# Designing a minibinder against a bacterial exonuclease domain

The target is an exonuclease domain-containing protein from Pseudomonadota, and the sequence used here may be just one of its domains. The site combines an exposed β-strand with neighboring helices, offering both backbone hydrogen bonds and nonpolar surface.

Target sequence: MCPVILGRSFVIIDVETTGFGANASVTEAAGILVTVELHDGIAQFVPAAAMSVHLCAMSALNTLLSPMESPTLKLTQFLQTAVAQGAIYVAHNAGFDHRMLQQVIQLPPATWLCTLNDLEWCGKGRRLEQIYQQVYGSVQMPHKALDDATILLNLLNQLAVKPVINWLGMFDAVVE

Starting binder, 65 residues: MTYEDLEDFFEDFLEELFEDEEFEDDPEDEDPVDSIHFSIPSGGRWYHYYVYLNGGKRRVYFEVV

Computed backbone of the complex, before any changes:
Amino acid sequence: MCPVILGRSFVIIDVETTGFGANASVTEAAGILVTVELHDGIAQFVPAAAMSVHLCAMSALNTLLSPMESPTLKLTQFLQTAVAQGAIYVAHNAGFDHRMLQQVIQLPPATWLCTLNDLEWCGKGRRLEQIYQQVYGSVQMPHKALDDATILLNLLNQLAVKPVINWLGMFDAVVE
Amino acid sequence: MTYEDLEDFFEDFLEELFEDEEFEDDPEDEDPVDSIHFSIPSGGRWYHYYVYLNGGKRRVYFEVV
Repeated sequence: MCPVILGRSFVIIDVETTGFGANASVTEAAGILVTVELHDGIAQFVPAAAMSVHLCAMSALNTLLSPMESPTLKLTQFLQTAVAQGAIYVAHNAGFDHRMLQQVIQLPPATWLCTLNDLEWCGKGRRLEQIYQQVYGSVQMPHKALDDATILLNLLNQLAVKPVINWLGMFDAVVE
Repeated sequence: MTYEDLEDFFEDFLEELFEDEEFEDDPEDEDPVDSIHFSIPSGGRWYHYYVYLNGGKRRVYFEVV
């Protein structure tokens, strides 16, 4: 049992874009707020809320209306609420998601945990699709922000019940 | 607790969504628009809300799982 992570909150982030280059635009962004609970002596990430936004290419005019009609503002407020409760961000290849989110929102400052770089995964690949295929077979990932964030949550919970995951090692980069 | 509490955020957001706006009950138009989806648990069930934004109007749907 690891009391350091009990009661901690995380936001699992996924961002979908038109590409990876300097001119890429964010098309979807999702966050799943999770807490760590103890189930049968095993720490698990338990979802507490989720939000995702879809950004149409013509949405720039919609930001001139009211704050209620601004998906990026609502996502910002959701993340602000989570970070105020002590949440940190978690993403697979977090540097990418961090850079892309900063282009569309005033991202609340918090620590990022990168499941690509900060975890050890069983198998021969470390890309999310490769890990997904090892666990779920040859099913292709949906490449939708909320669905992909949910897949990462499920993979973390599946690995959390196995002894190969060191919970303290997983969060060493954010403690301190 | 503060207004930054997660439950208060969603309570305020839901109140805004249903308080002052006319909304459509059935989405018959699949034109691409901005959207916000959010999900909150209550009583052992998940409530999924779908907000579609088209100009100055919004359509709100939800489902319980």

All structures and effects on binding described here come from computation, and none has been tested experimentally.

The binder's first strand initially pairs with the target strand around Ala50, Ser52 and His54, while its first helix lies against the target's Met51, Lys74 and Phe78. Each trial alters the incumbent, meaning the best design so far, and is compared with it.

## Trial 1: E4S and S39F

What happens when the binder's loop residue Glu4 becomes serine and Ser39, in its first strand, becomes phenylalanine?

Result: The pair ranks far worse. In the incumbent, Glu4 only grazes the target's Gln85, and Ser39 forms a backbone hydrogen bond with the target's Ala50. The variant has no reliably modeled position on the target. Phenylalanine can make the same backbone bond, so its bulk may be the difficulty, but the two changes cannot be judged separately.

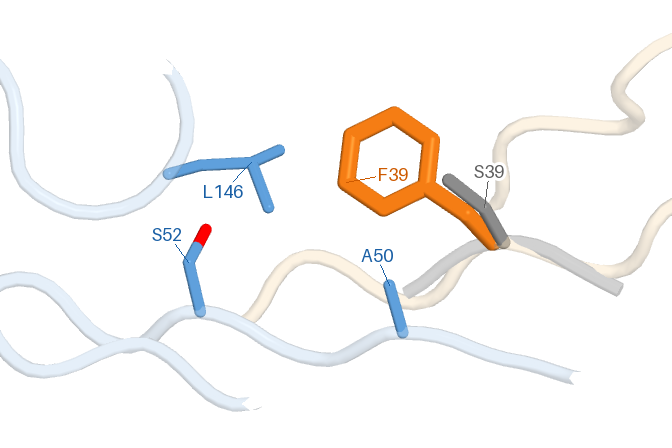
S39F is shown near the target's Ala50, Ser52 and Leu146, with the old side chain gray, the new one orange and target residues blue. The close-ups each come from a single predicted structure, whose polar contacts are dashed; a bond that most other predictions lack is treated as absent in the text.

## Trial 2: W46V

How does valine compare with tryptophan at position 46, in the binder's second strand?

Result: W46V is expected to reduce affinity sharply. Trp46 lies across the target's Pro47, Ala48 and Ala49, and with valine the complex no longer takes a dependable shape. A broad ring can cover such small residues, whereas valine probably cannot reach across them.

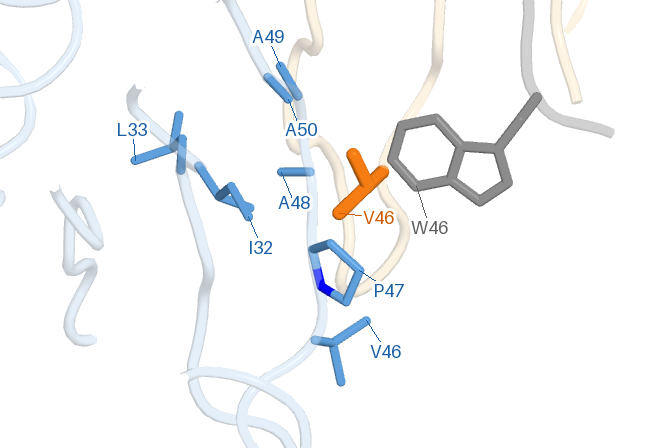
W46V is overlaid on the incumbent's pose, near target residues including Pro47, Ala48 and Ala49.

## Trial 3: D20N

What follows from replacing the acid of Asp20, in a binder loop, with an amide?

Result: The predicted effect is strongly negative. Asp20 has no lasting contact with the target, yet the asparagine variant cannot be placed with confidence. The contacts do not explain this loss.

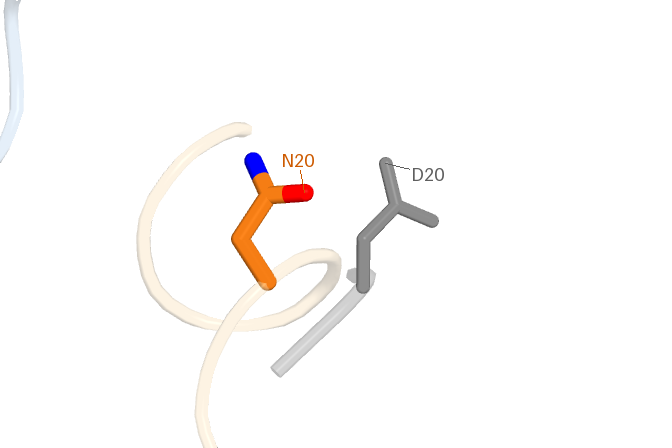
D20N is shown with no target residue close enough to draw.

## Trial 4: E4D and F13S

Suppose the binder's Glu4 shortens to aspartate while Phe13, in the first helix, becomes serine. How does the design fare?

Result: A large predicted loss follows. Phe13 rests against the target's Lys74 and Glu4 brushes Gln85, but the variant's binding arrangement is uncertain. Lysine's long hydrocarbon stem makes a good partner for an aromatic ring, and serine would leave it uncovered. That is a plausible cause, although E4D may contribute.

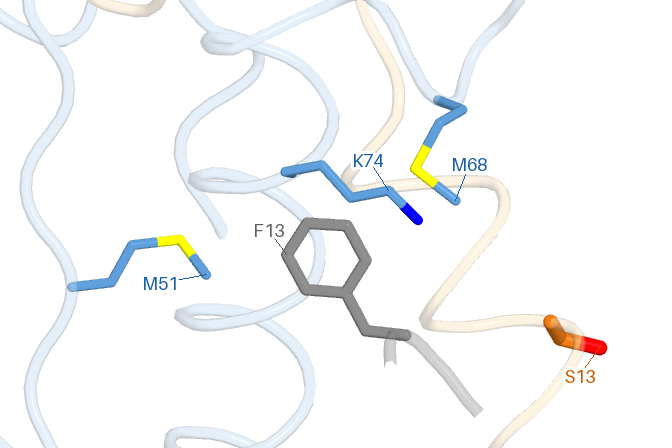
F13S is overlaid on the incumbent's pose, beside the target's Met51, Met68 and Lys74.

## Trial 5: V33E

What does glutamate do in place of Val33, in the binder's first strand?

Result: V33E is computed to be unfavorable. Both side chains make only glancing contact with the target's His54 and Cys56, and the binder's Leu53 gains packing against the target's Leu65. These contacts do not account for the decline. Glutamate may suit the strand less well, or add an unwelcome charge to an already acidic binder.

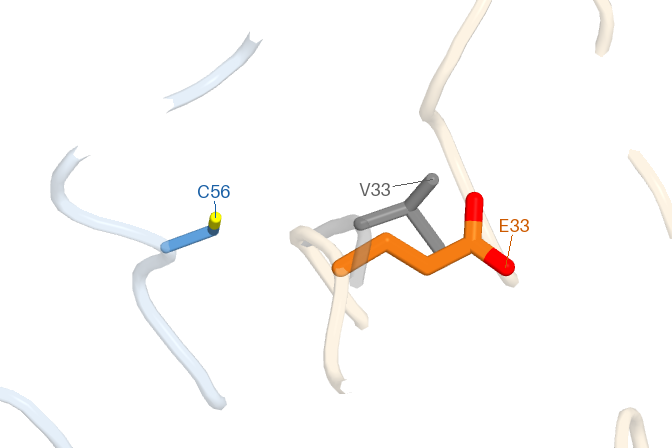
V33E is shown next to the target's Cys56.

## Trial 6: G55N

What is the effect of giving Gly55, in a binder loop, an asparagine side chain?

Result: This variant ranks far below the incumbent. Gly55 sits just within reach of the target's Asn62 and Glu69, and the asparagine version finds no convincing placement. Glycine fits tight spaces and permits unusual backbone angles, either of which could matter here.

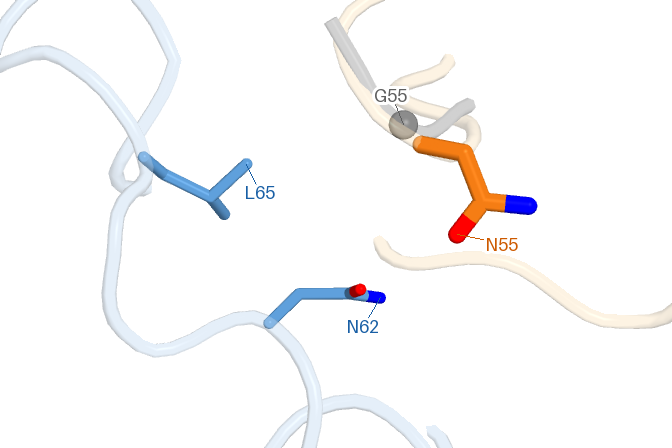
G55N is shown near the target's Asn62 and Leu65.

## Trial 7: I36E and H37V

How does the binder's first strand respond when Ile36 becomes glutamate and His37 becomes valine?

Result: Together they are expected to reduce affinity greatly. Ile36 nestles among the target's Met51, Val53, Pro71 and Lys74, while His37 pairs through its backbone with the target's Ser52. No trustworthy complex emerges for the variant. Burying a charge in that largely nonpolar patch is probably costly, even with a lysine nearby, but neither change is tested alone.

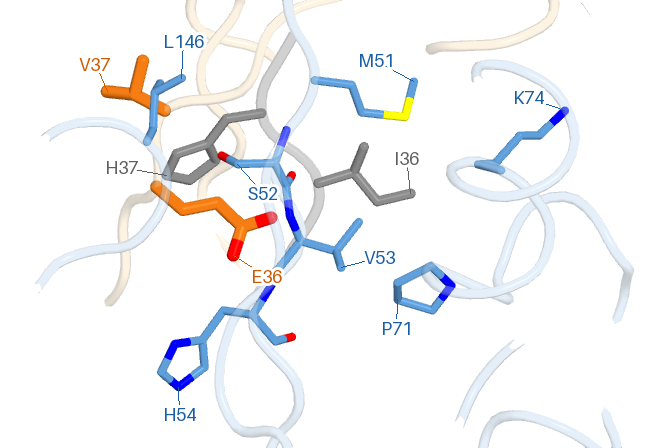
I36E and H37V are overlaid on the incumbent's pose, among target residues including Met51, Ser52, Val53, Pro71 and Lys74.

## Trial 8: L6M and S35I

What comes of methionine in place of Leu6 in the binder's first helix, together with isoleucine in place of Ser35 in its first strand?

Result: The pair is expected to enhance affinity greatly, and this design becomes the incumbent. Met6 keeps leucine's contacts with the target's Leu33, Phe78 and Thr81 and also reaches Ala82. Ile35 preserves the backbone hydrogen bond to the target's His54 and now packs against that residue too. Elsewhere, the binder's Phe10 gains contact with the target's Met51, while binder residues Asp34 and Ile36 lose their packing against the target's Ser59 and Val53, respectively.

Flexible methionine may fill its pocket more fully, and β-branched isoleucine both favors a strand and adds nonpolar surface. Either or both could produce the gain.

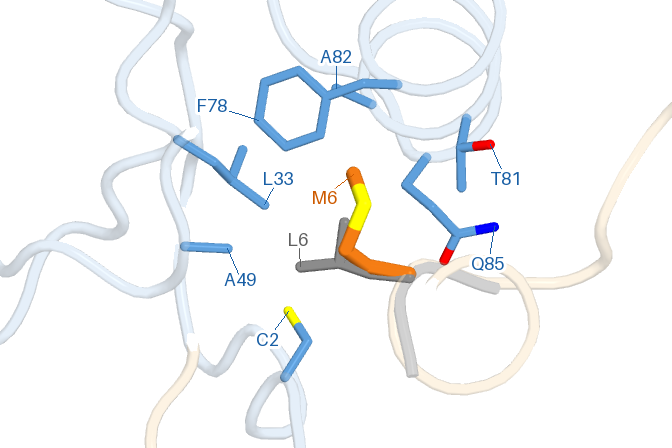
L6M is shown among target residues including Leu33, Phe78, Thr81 and Ala82.

## Trial 9: V33A

With Met6 and Ile35 now in place, what happens if the binder's Val33 is trimmed to alanine?

Result: The variant ranks about the same, so the incumbent stays. Alanine skims the target's His54 and Cys56 just as valine does. Valine's branches therefore seem dispensable, and the earlier loss with glutamate more likely reflects what glutamate brings than what it replaces.

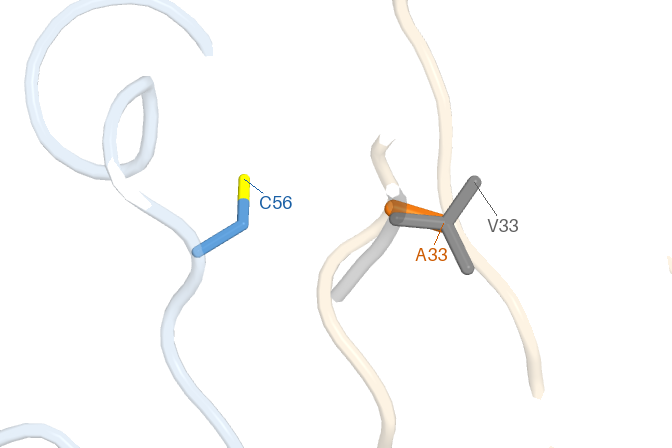
V33A is shown next to the target's Cys56.

## Trial 10: E7D and F10G

How does the binder's first helix take aspartate for Glu7 and glycine for Phe10?

Result: The combination is computed to be highly unfavorable. Glu7 has no consistent target partner, but Phe10 sits against the target's Ala49, Met51 and Phe78. The variant's position on the target is unresolved. Glycine would empty that hydrophobic space, and both replacements tend to weaken helices, so the causes may be mixed.

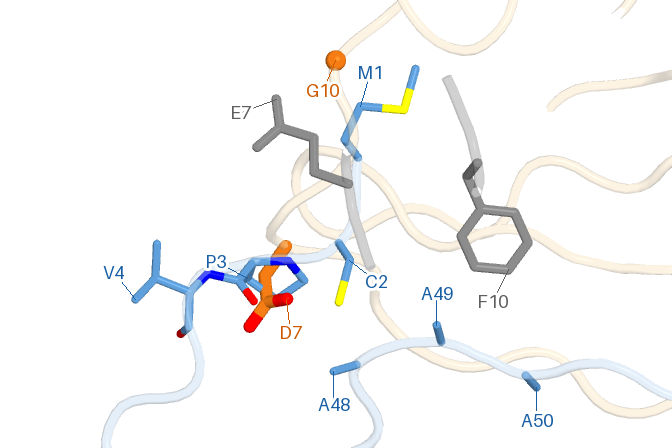
F10G and E7D are overlaid on the incumbent's pose, near target residues including Ala48, Ala49 and Ala50.

## Trial 11: D5S

What does serine do in place of Asp5, in the loop just before the binder's first helix?

Result: The predicted effect is positive, and D5S joins L6M and S35I in the incumbent. Serine, like aspartate, has only marginal contact with the target's Thr81 and Gln85, so no new interaction explains the gain. A small, uncharged residue may simply be easier to accommodate at the rim of the interface.

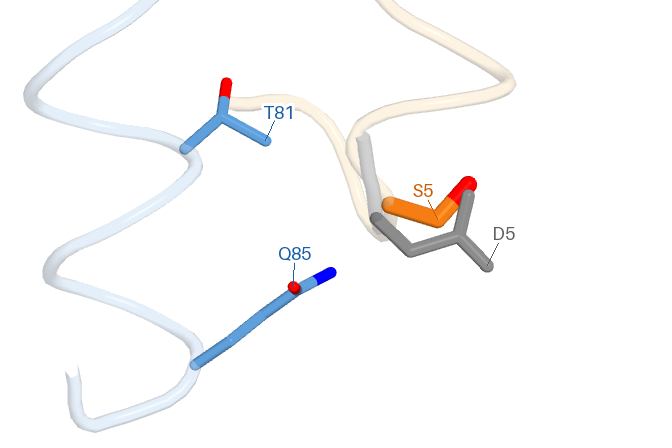
D5S is shown beside the target's Thr81 and Gln85.

## Trial 12: D12N

What follows when Asp12, in the binder's first helix, becomes asparagine?

Result: D12N ranks worse. Neither residue holds a contact with the target, and the differences appear elsewhere. The binder's Asp34 trades packing against the target's His54 for a backbone hydrogen bond, and the binder's Arg58 loses its salt bridge with the target's Glu69. That lost bridge could contribute, although its link to position 12 is unclear.

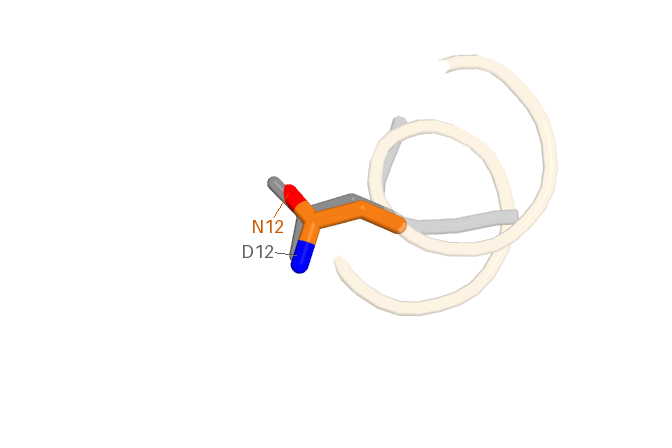
D12N is shown with no target residue near enough to appear.

## Trial 13: E7D and H37K

How does the binder fare with aspartate for Glu7 in its first helix and lysine for His37 in its first strand?

Result: The predicted loss is large. Glu7 makes no steady contribution to the contacts, and His37 bonds through its backbone to the target's Ser52. The variant yields no well-defined complex, although lysine could in principle keep that bond. Each change involves a position also altered in an earlier losing pair, but neither is isolated.

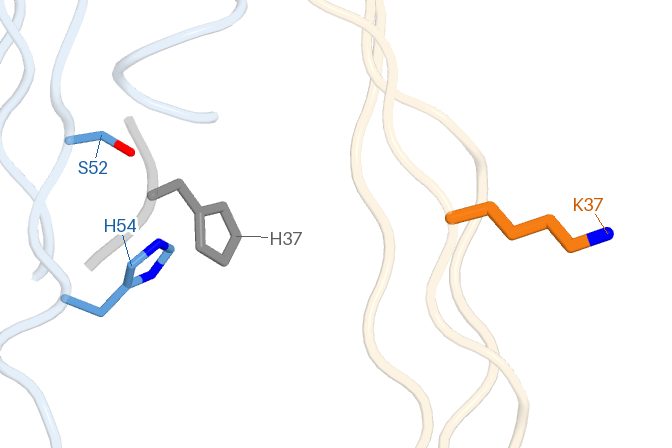
H37K is overlaid on the incumbent's pose, beside the target's Ser52 and His54.

## Trial 14: F10P and F18E

What happens when the binder's helical Phe10 becomes proline and its loop residue Phe18 becomes glutamate?

Result: These changes are computed to be strongly unfavorable. Phe10 normally engages the target's Ala49, Met51 and Phe78, whereas Phe18 has no regular target partner. The variant does not settle into a credible binding mode. Proline removes the aromatic ring and interrupts helical hydrogen bonding, and losing Phe18 might also disturb the binder's own fold.

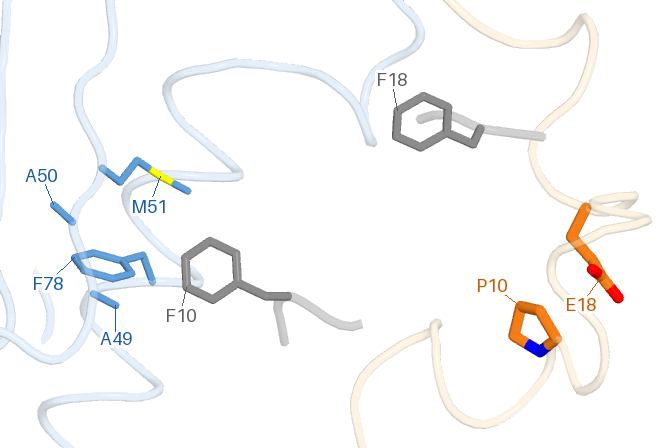
F10P and F18E are overlaid on the incumbent's pose, near the target's Ala49, Ala50, Met51 and Phe78.

## Trial 15: M1Q and V51N

What is the effect of glutamine for the binder's terminal Met1 and asparagine for Val51 in its second strand?

Result: The design ranks much worse. Met1 only brushes the target's Gln77 and Val51 has no persistent target contact, yet the variant's placement becomes unreliable. The contacts offer little explanation. Asparagine favors strands less than valine does, so a weakened binder sheet is one possibility.

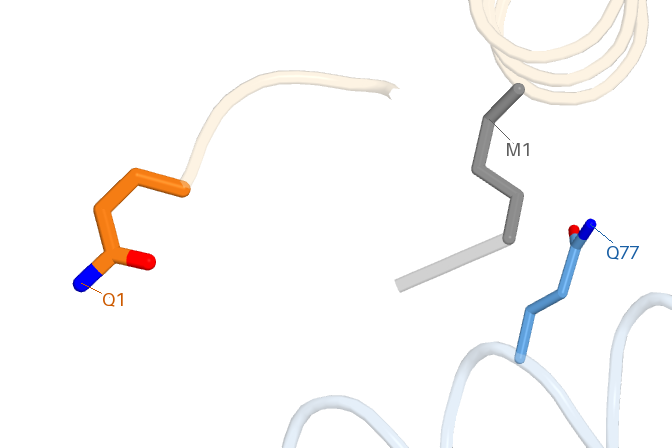
M1Q is overlaid on the incumbent's pose, near the target's Gln77.

## Trial 16: F10Y

What does adding a hydroxyl group to Phe10, in the binder's first helix, do?

Result: F10Y is expected to reduce affinity substantially. Tyr10 keeps the contact with the target's Ala49 and forms a hydrogen bond to the backbone of Ala48, but loses phenylalanine's packing against Met51 and Phe78.

Other contacts shift as well. The binder's Tyr3, Phe38 and Pro41 gain packing against the target's Thr81, Phe78 and Ala48, respectively. The binder's Glu4 loses its hydrogen bond to the target's Gln85, and its Ile35 and Trp46 lose contact with the target's Leu65 and Ala48. Satisfying the hydroxyl apparently draws the ring out of its hydrophobic seat, at a cost the new bond does not repay.

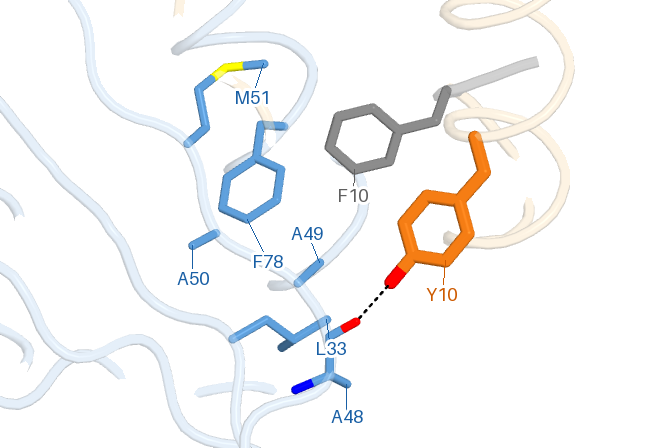
F10Y is shown among target residues including Ala48, Ala49, Met51 and Phe78.

## The final design

The best design overall comes from trial 11 and carries D5S, L6M and S35I. It ranks far better than the starting binder, and its interface is modeled with confidence.

Final sequence: MTYESMEDFFEDFLEELFEDEEFEDDPEDEDPVDIIHFSIPSGGRWYHYYVYLNGGKRRVYFEVV

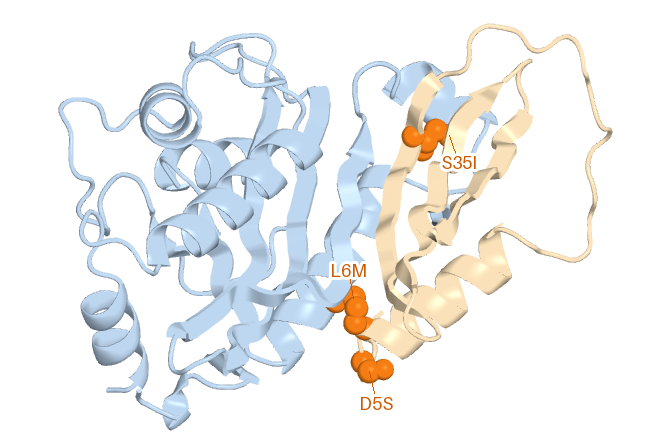
The whole final complex is shown with the target pale blue, the binder pale orange and the side chains that differ from the start as orange spheres.

## What this target wants from a binder

The predictions favor a binder that pairs with the target's exposed strand and covers the nonpolar surface beside it. Binder residues Ile35, His37 and Ser39 make backbone hydrogen bonds to the target's His54, Ser52 and Ala50. Hydrophobic Ile36 and Phe38 meet the target's Met51, and Ile35 adds packing against its Leu65 and Pro71.

On the binder's helix, Met6, Phe9, Phe10 and Phe13 cover the patch around the target's Met51, Lys74 and Phe78. Methionine at 6 and isoleucine at 35 are favored as a pair. Single changes support phenylalanine over tyrosine at 10, a broad ring at 46, glycine at 55 and serine over aspartate at 5. At the edges, the binder's Glu16 and Arg58 form modeled salt bridges with the target's Lys74 and Glu69.

The predictions argue against shrinking the aromatic side chains or putting polar groups into the hydrophobic patch, although some of that evidence comes from paired changes. Binder position 33 accepts alanine but disfavors glutamate. Residues away from the interface also call for care, since replacing the binder's Asp12 or Asp20 with asparagine is predicted to weaken binding.